User: The target is a DUF2283 domain-containing protein from Streptomyces.

Target sequence: MTSRVDCHIRYDPEVDVALLSFVKSSSSSGGPALEFDDETGLAGLVRLDTKGEFDHLELLGAKRAVPQFMPKLRTPPSGVRDYCRGVVEVWMTASEEQGTVRFDLVDTTTGGGEYEVSVRAESSSSTVATLMYEEDSGALRSLTLFPSGNLLRNFIGITSD

Starting minibinder: MTLAEEAEKELEEFIEELKKVPPEKREEVREKFIEEMKKFGNAARYAQYLINKFLYELEKKKK

Co-folded model of the target and the binder:
């Protein structure tokens, strides 16, 4: 089941960090962070809400990871300390059979290889998220979540709307 | 302890100072935090992001 959904972006250009939230804008400040690395160190974090469900993705090196989103951001007025912000549409694929929700951020078929990064919950070693990157560019192609049955049904309900 | 958790804990020490200083002094406190986090050689970009995020939210609040 595939539909278009909003990806809400907040971006700090000083440090090249983007926050991505899907469907609605994130406001969580209380849940755990699950970090993931590349070969140079910390590449990003999955932020969970206080219930342990996915809240948003934090990407370090956002110009490399989501270059297609950069032109769509609005810069705050000069002298105002705030994020650059944008909303873009991405494809969401929900599968009740597989228990997954995938967000496809690019439709890029460059012919290059891919690599996968798995983000696991510390307490259970269960996979919380899987990220697929283009090997050569480092662009993030997709984020796959493994939500609870209730959250999964909510995503499926969005696609039915 | 993850690097992100370490950066967040370090930020907590600076948050109270950020709340107490007048707005024109906040950049000085921010620069001190960023410099201290560079000395650890870990997650410096993330630490800088965290204090920027706090200041964005703090400075949007008005009476």
């Amino acid at each position: 089941m595939t539909s278009r959904v909003d990806c809400h972006i907040r971006y700090d250009p000083e440090v090249d960090v983007a926050l991505l939230s899907f469907v609605k804008s994130s406001s969580s400040s209380g849940g755990p962070a699950l970090e993931f690395d590349d070969e140079t160190g910390l590449a990003g974090l999955v932020r969970l809400d206080t219930k342990g469900e996915f809240d948003h993705l934090e990407l370090l090196g956002a110009k490399r990871a989501v270059p297609q989103f950069m032109p769509k951001l609005r810069t705050p007025p000069s002298g105002v300390r705030d994020y650059c912000r944008g909303v873009v549409e991405v494809w969401m694929t929900a599968s009740e059979e597989q228990g997954t929700v995938r967000f496809d951020l690019v439709d890029t078929t460059t012919g290059g290889g891919e690599y996968e990064v798995s983000v696991r919950a510390e307490s259970s070693s269960s996979t919380v998220a899987t990220l697929m990157y283009e090997e050569d560019s480092g662009a993030l192609r997709s984020l796959t979540l493994f939500p609870s049955g209730n959250l999964l049904r909510n995503f499926i309900g969005i696609t039915s709307d | 302890m993850t690097l992100a958790e370490e950066a967040e804990k370090e930020l907590e020490e600076f948050i109270e100072e950020l709340k107490k200083v007048p707005p024109e002094k906040r950049e000085e406190v921010r620069e001190k935090f960023i410099e201290e986090m560079k000395k650890f050689g870990n997650a410096a970009r993330y630490a800088q992001y965290l204090i920027n995020k706090f200041l964005y939210e703090l400075e949007k609040k008005k009476k």

Model: All structures and binding outcomes here are computational predictions, and none has been measured.

User: What happens with E6K, R26Y and Y56K in the binder? E6 and R26 have no steady target contact, while Y56 hydrogen-bonds to target D12 and rests against D12, R81, D82 and Y83.

Model: Predicted affinity rises, making this the best design so far. K56 forms a salt bridge with target D12 and still lies along R81, D82 and Y83, while K6 and Y26 stay off the interface. Lysine plausibly suits this acidic spot, though its effect is not isolated.

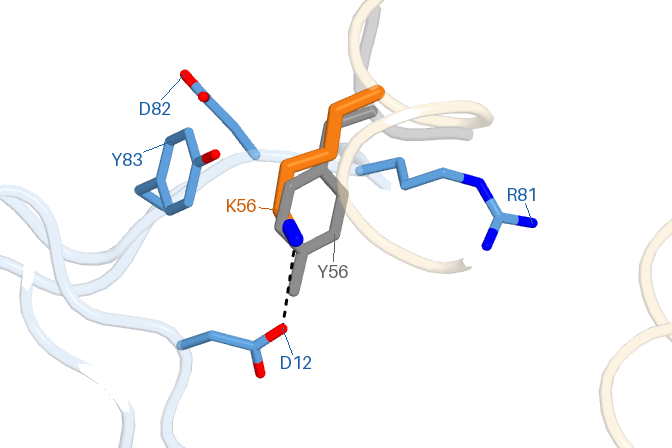
Y56K beside target D12, R81, D82 and Y83, with the old side chain gray, the new one orange and target residues blue. Dashes in these pictures mark polar contacts in a single prediction; a bond that most other predictions lack is treated as absent in the text.

User: Building on that, what about L3K and E59D? L3 touches target L42 and hydrogen-bonds to E35 through its backbone; E59 forms a salt bridge with target R81.

Model: This variant comes out behind in the prediction, with no reliable pose. Lysine may be a poor neighbor for target L42, and the shorter aspartate may struggle to reach R81.

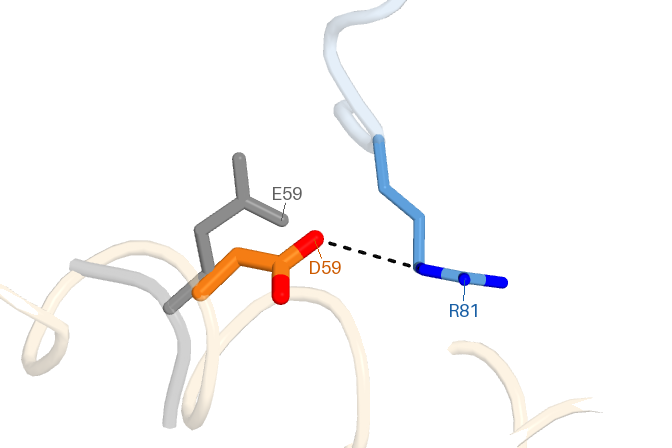
E59D with target R81.

User: And T2S with Y46R? T2 hydrogen-bonds to target E35. Y46 sits against target L45 and L60 and hydrogen-bonds to R47 and E58.

Model: Predicted affinity falls sharply, and the binder's placement becomes uncertain. Serine keeps a hydroxyl, so I suspect Y46R more: it takes a ring off the target's leucines and puts positive charge near R47.

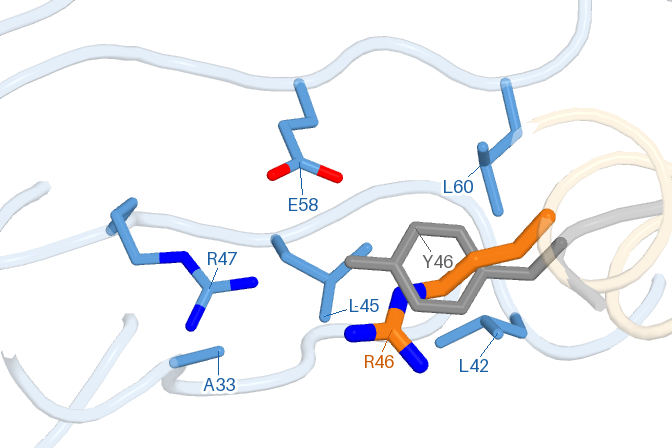
Y46R among target A33, L42, L45, R47, E58 and L60.

User: How do L3H, Q48W and Y49V fare? L3 touches target L42, and Q48 touches target V15. Y49 covers target V15, V17 and L19, and both contacts and hydrogen-bonds to E58.

Model: They are predicted to destabilize the complex severely, leaving no trustworthy pose. Valine is probably too short to cover that hydrophobic patch and has no hydroxyl, but the other replacements may contribute.

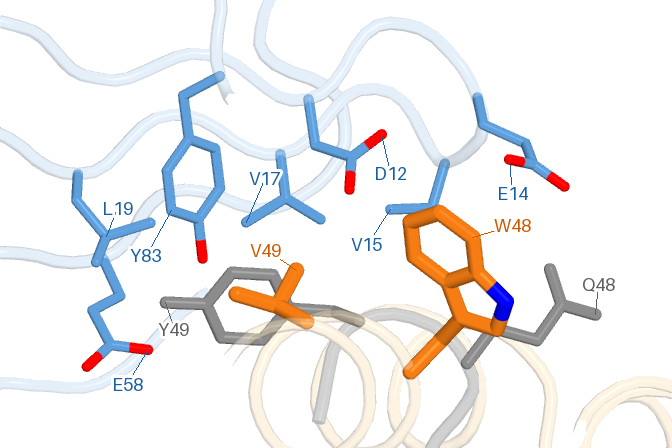
Y49V and Q48W near target D12, E14, V15, V17, L19, E58 and Y83.

User: Suppose L3K is paired with E59Q, changing the residues against target L42 and R81?

Model: Predicted affinity falls, and the pose is unresolved. Glutamine keeps glutamate's length but cannot form its salt bridge. Since L3K accompanies both replacements of E59, it could also account for both setbacks.

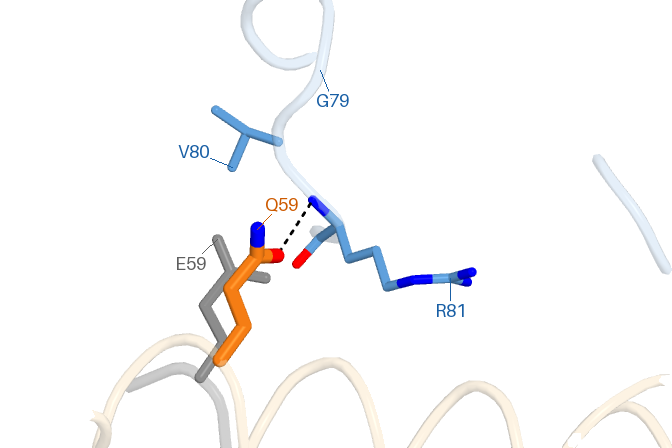
E59Q near target G79, V80 and R81.

User: What about N42Y and Y49K? The binder's N42 has no regular partner, while Y49 lies over target V15, V17 and L19.

Model: The variant comes out far behind in the prediction, without a dependable pose. Lysine might pair with target E58, but it would trade a broad ring for a charge on a hydrophobic surface. The added bulk of Y42 could matter too.

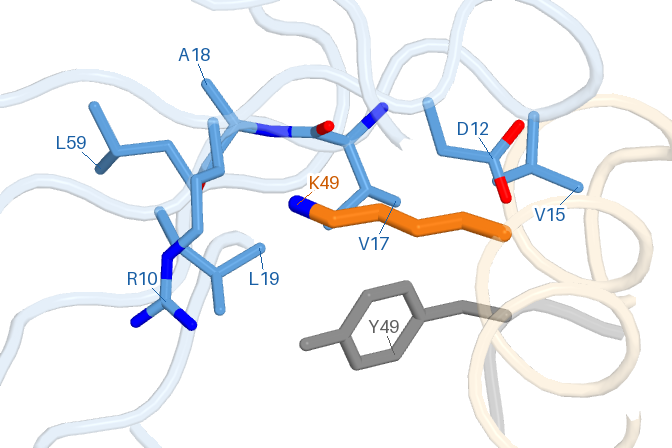
Y49K laid onto the earlier design's pose, with target R10, D12, V15, V17, A18, L19 and L59.

User: And E27D with N52L? E27 forms a salt bridge with target R81, and N52 hydrogen-bonds to target D12 and E14.

Model: Predicted affinity drops steeply, and no clear binding arrangement emerges. Leucine cannot donate side-chain hydrogen bonds to those carboxylates, a likely cost. Shortening E27 may also strain its salt bridge.

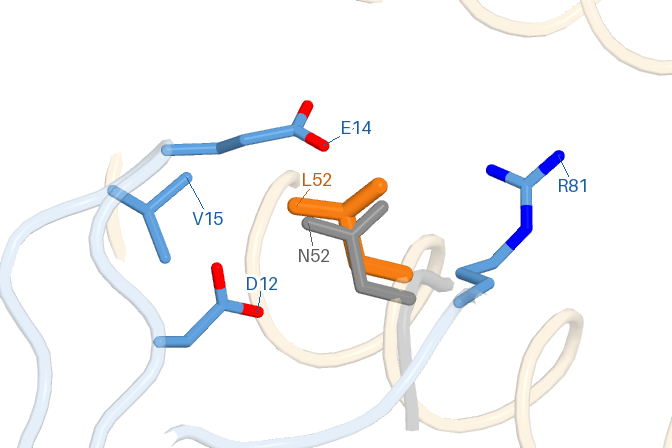
N52L beside target D12, E14, V15 and R81.

User: What do Y46D and K53M do? Y46 bridges the target's L45, L60, R47 and E58, whereas K53 only grazes target E58 and Y83.

Model: The complex is predicted to be much less stable, and its geometry is uncertain. Both charged substitutes for Y46 have now appeared in large setbacks, suggesting that the target's leucines need the ring, though neither is tested alone.

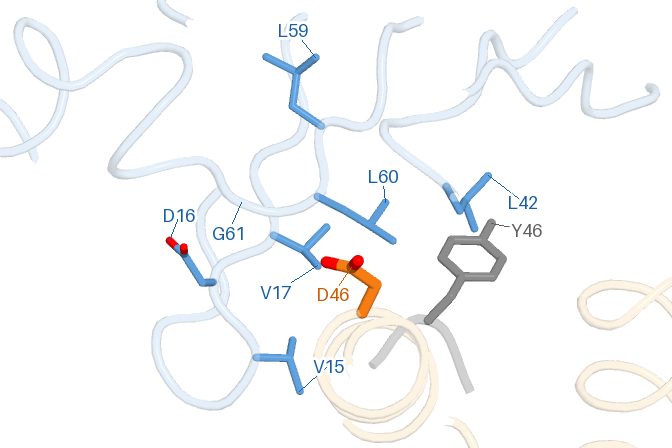
Y46D laid onto the earlier design's pose, with target V15, D16, V17, L42, L59, L60 and G61.

User: How about R45Y, Y49V and L55M? R45 lies along target V15, V17 and L60, Y49 covers the neighboring patch, and L55 leans on target R81.

Model: This lands far behind in the prediction, with no convincing pose. Changing R45 and Y49 together probably disrupts the shared cover over target V15 and V17. It says little about L55M itself.

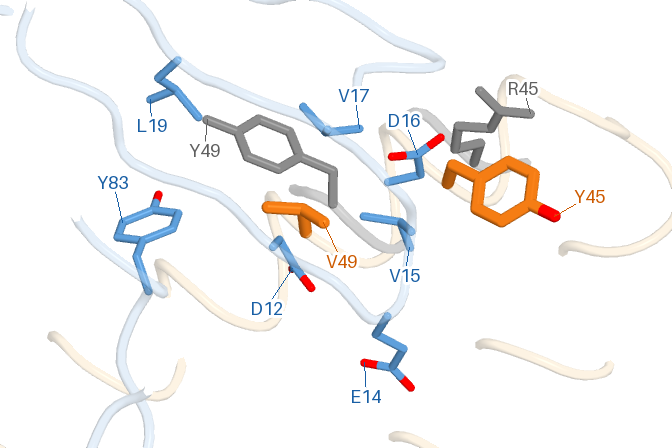
Y49V and R45Y laid onto the earlier design's pose, with target D12, E14, V15, D16, V17, L19 and Y83.

User: And Q48M with L55M? Q48 touches target V15, and L55 touches target R81.

Model: Predicted affinity rises greatly, and this becomes the best design so far. Each methionine keeps its predecessor's partner. The binder's R45 and N42 gain hydrogen bonds to the backbone of target V15 and L42, respectively, while its E8 loses a salt bridge with target R47. Flexible, nonpolar side chains may fit better against the valine and the arginine's hydrocarbon stem, but the credit cannot be divided.

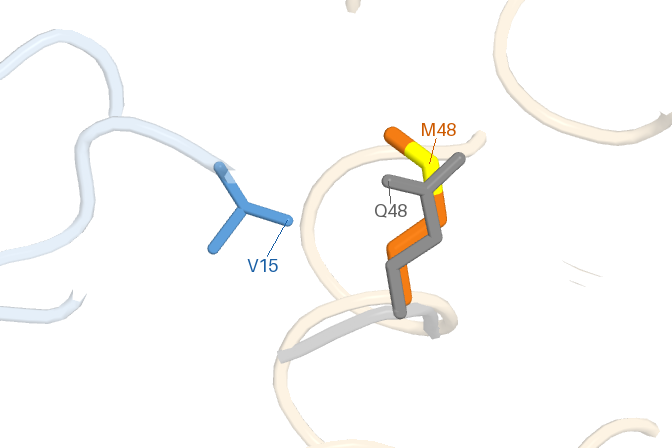
Q48M against target V15.

User: With those methionines kept, what about A4I and E31K? A4 touches target E35 and hydrogen-bonds to it through the backbone; E31 makes no lasting contact.

Model: The pair is predicted to stabilize the complex and joins the best design so far. I4 keeps the E35 contacts and also reaches target L45, while K31 has no partner. Elsewhere, Y49 picks up contact with target V15 and the binder's N42 loses its hydrogen bond. Added hydrophobic packing by I4 is a reasonable explanation, although K31 could contribute.

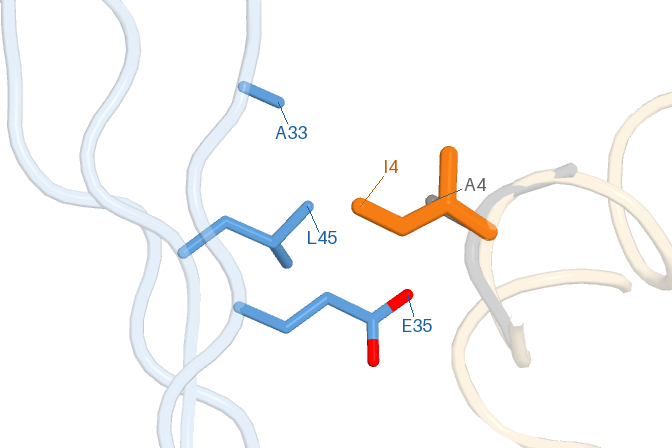
A4I beside target A33, E35 and L45.

User: From there, what happens with F33K and F40H? Neither phenylalanine has a steady target contact.

Model: Predicted affinity falls. The new residues also stay off the interface, and Y49 shifts from target V15 toward Y83. The contacts offer little explanation; perhaps the phenylalanines support the binder's own fold.

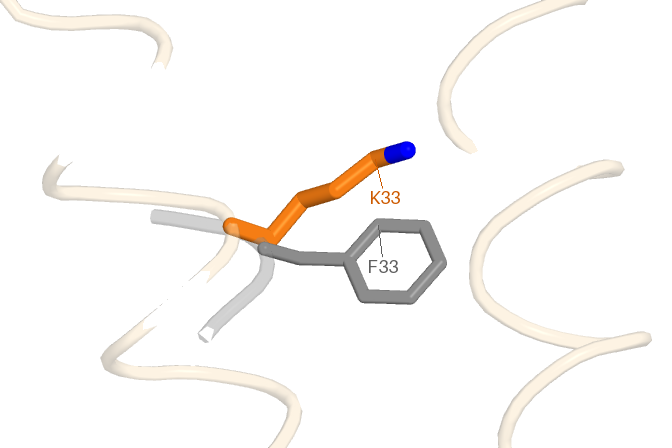
F33K, with no target residue close enough to draw.

User: And R30N with M55D? R30 forms a salt bridge with target E14 but sits near the like-charged R81, on which M55 rests.

Model: The variant falls far behind in the prediction, and its pose is unreliable. Although aspartate could attract target R81, it offers little nonpolar surface for packing, and asparagine gives up the charge pairing with E14. Either loss could matter.

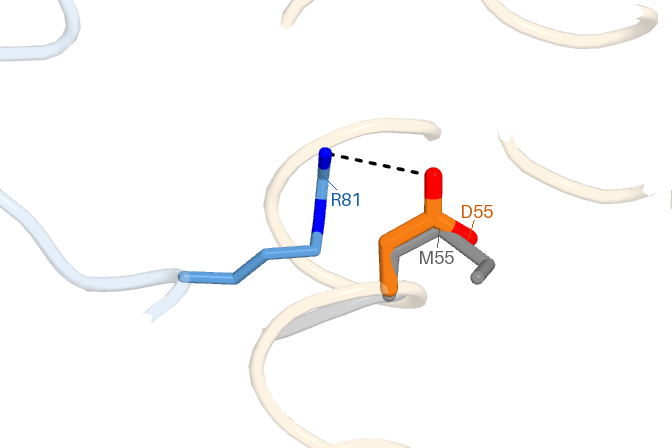
M55D with target R81.

User: What about E8K and A44Y? Neither binder residue currently has a consistent target partner.

Model: They are predicted to destabilize the complex greatly. Neither new side chain engages the target. Y49 gains contact with target Y83, and E59 loses a hydrogen bond to the backbone of target R81. These shifts hardly explain so large an effect, though tyrosine might crowd the binder's helices.

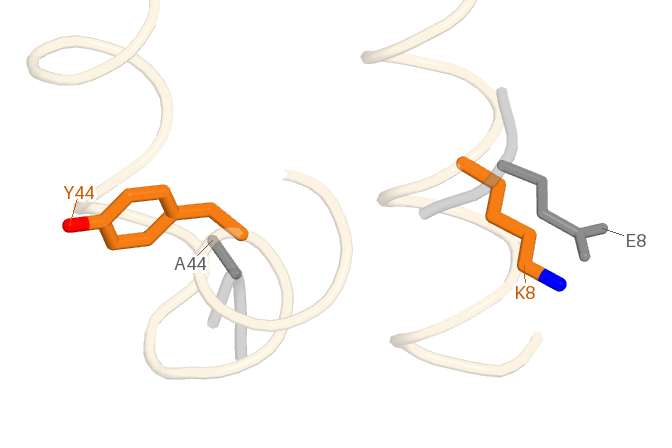
E8K and A44Y, with the old binder laid onto the new pose and no target residue close enough to draw.

User: How does R45K with Y49V do? R45 hydrogen-bonds to the backbone of target V15 and lies along V15, V17 and L60. Y49 covers target V15, V17 and L19 and now hydrogen-bonds to Y83.

Model: Predicted affinity plunges, with no well-defined pose. Every variant containing Y49V has fared similarly, which points to a need for the ring, but losing arginine may be costly too.

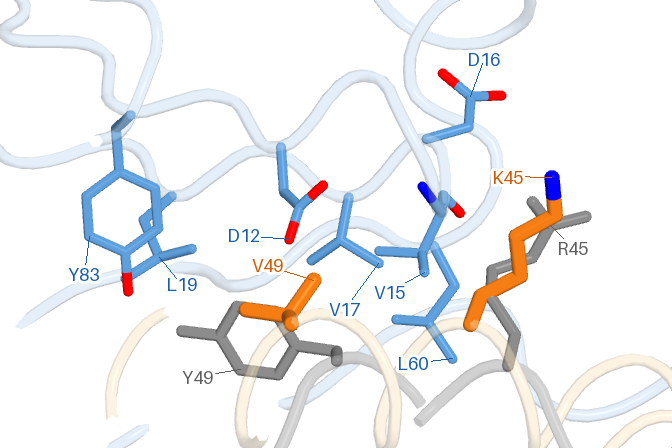
R45K and Y49V laid onto the earlier design's pose, with target D12, V15, D16, V17, L19, L60 and Y83.

User: And I4Y with R45N? I4 contacts target E35 and L45, while R45 spans target V15, V17 and L60.

Model: This comes out far behind in the prediction. Y4 keeps the earlier contacts and adds target A33, but N45 only brushes V15, and Y46 loses its hydrogen bond to target R47. Asparagine is probably too short to stand in for arginine.

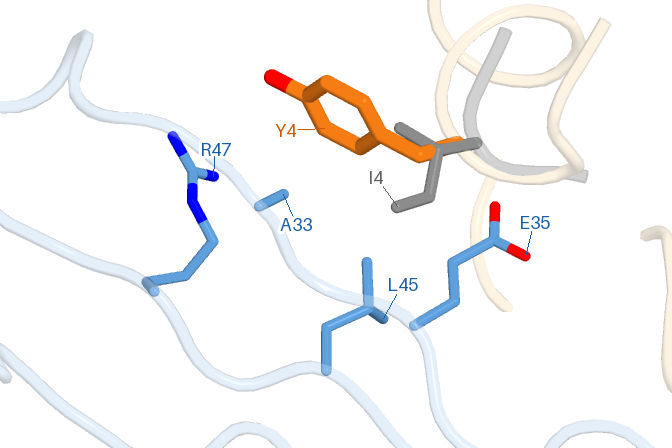
I4Y among target A33, E35, L45 and R47.

User: What about L3F and R45K? L3 rests on target L42, and R45 has its hydrogen bond and packing around target V15.

Model: Predicted affinity falls heavily. F3 still touches target L42 and adds a backbone hydrogen bond to E35, but K45 only skims V15, D16 and G61. Y49 also loses contact with V15, and E59 loses its hydrogen bond to R81. Positive charge alone seems insufficient at position 45; arginine's reach and flat, hydrogen-bonding tip probably matter.

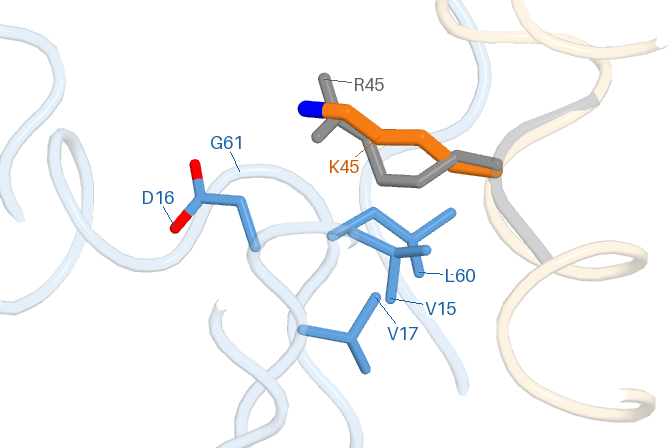
R45K near target V15, D16, V17, L60 and G61.

User: Which design is best overall?

Model: The one carrying A4I, E6K, R26Y, E31K, Q48M, L55M and Y56K. It comes out far ahead of the start in the prediction, with a confidently modelled interface.

Final sequence: MTLIEKAEKELEEFIEELKKVPPEKYEEVRKKFIEEMKKFGNAARYAMYLINKFMKELEKKKK

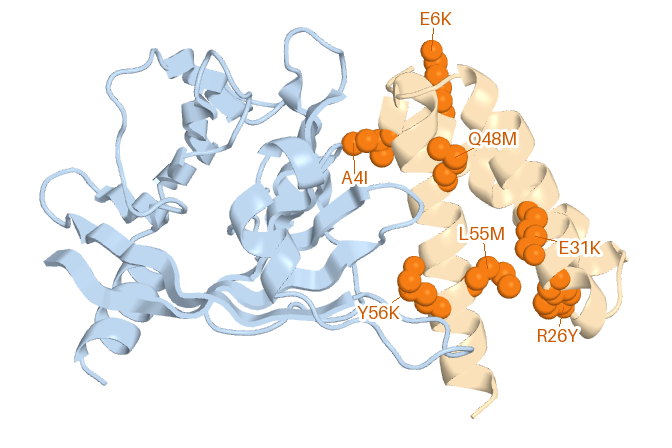
The final complex, with the target pale blue, the binder pale orange and side chains that differ from the start as orange spheres.

User: What does this target want from a binder?

Model: The predictions favor a helix that covers the target's hydrophobic V15, V17, L19, L45 and L60. The binder does this with arginine at 45 and tyrosines at 46 and 49, which combine packing with hydrogen bonds, alongside methionine at 48. Near its N-terminus, L3 and I4 supply nonpolar side chains for target L42 and L45, while T2 and the backbone hydrogen-bond to target E35.

The target's acidic D12 and E14 appear to suit hydrogen-bond donors and positive charges, provided by the binder's N52, K56 and R30. Target R81 is met by glutamates at 27 and 59 and methionine at 55.

The predictions argue against shortening or charging the tyrosine positions, replacing R45 even with lysine, making position 52 nonpolar, or putting charge at 3 or 55. Binder positions off the interface, such as F33, F40 and A44, also call for caution. Because replacements always come in groups, each single-position preference remains an inference.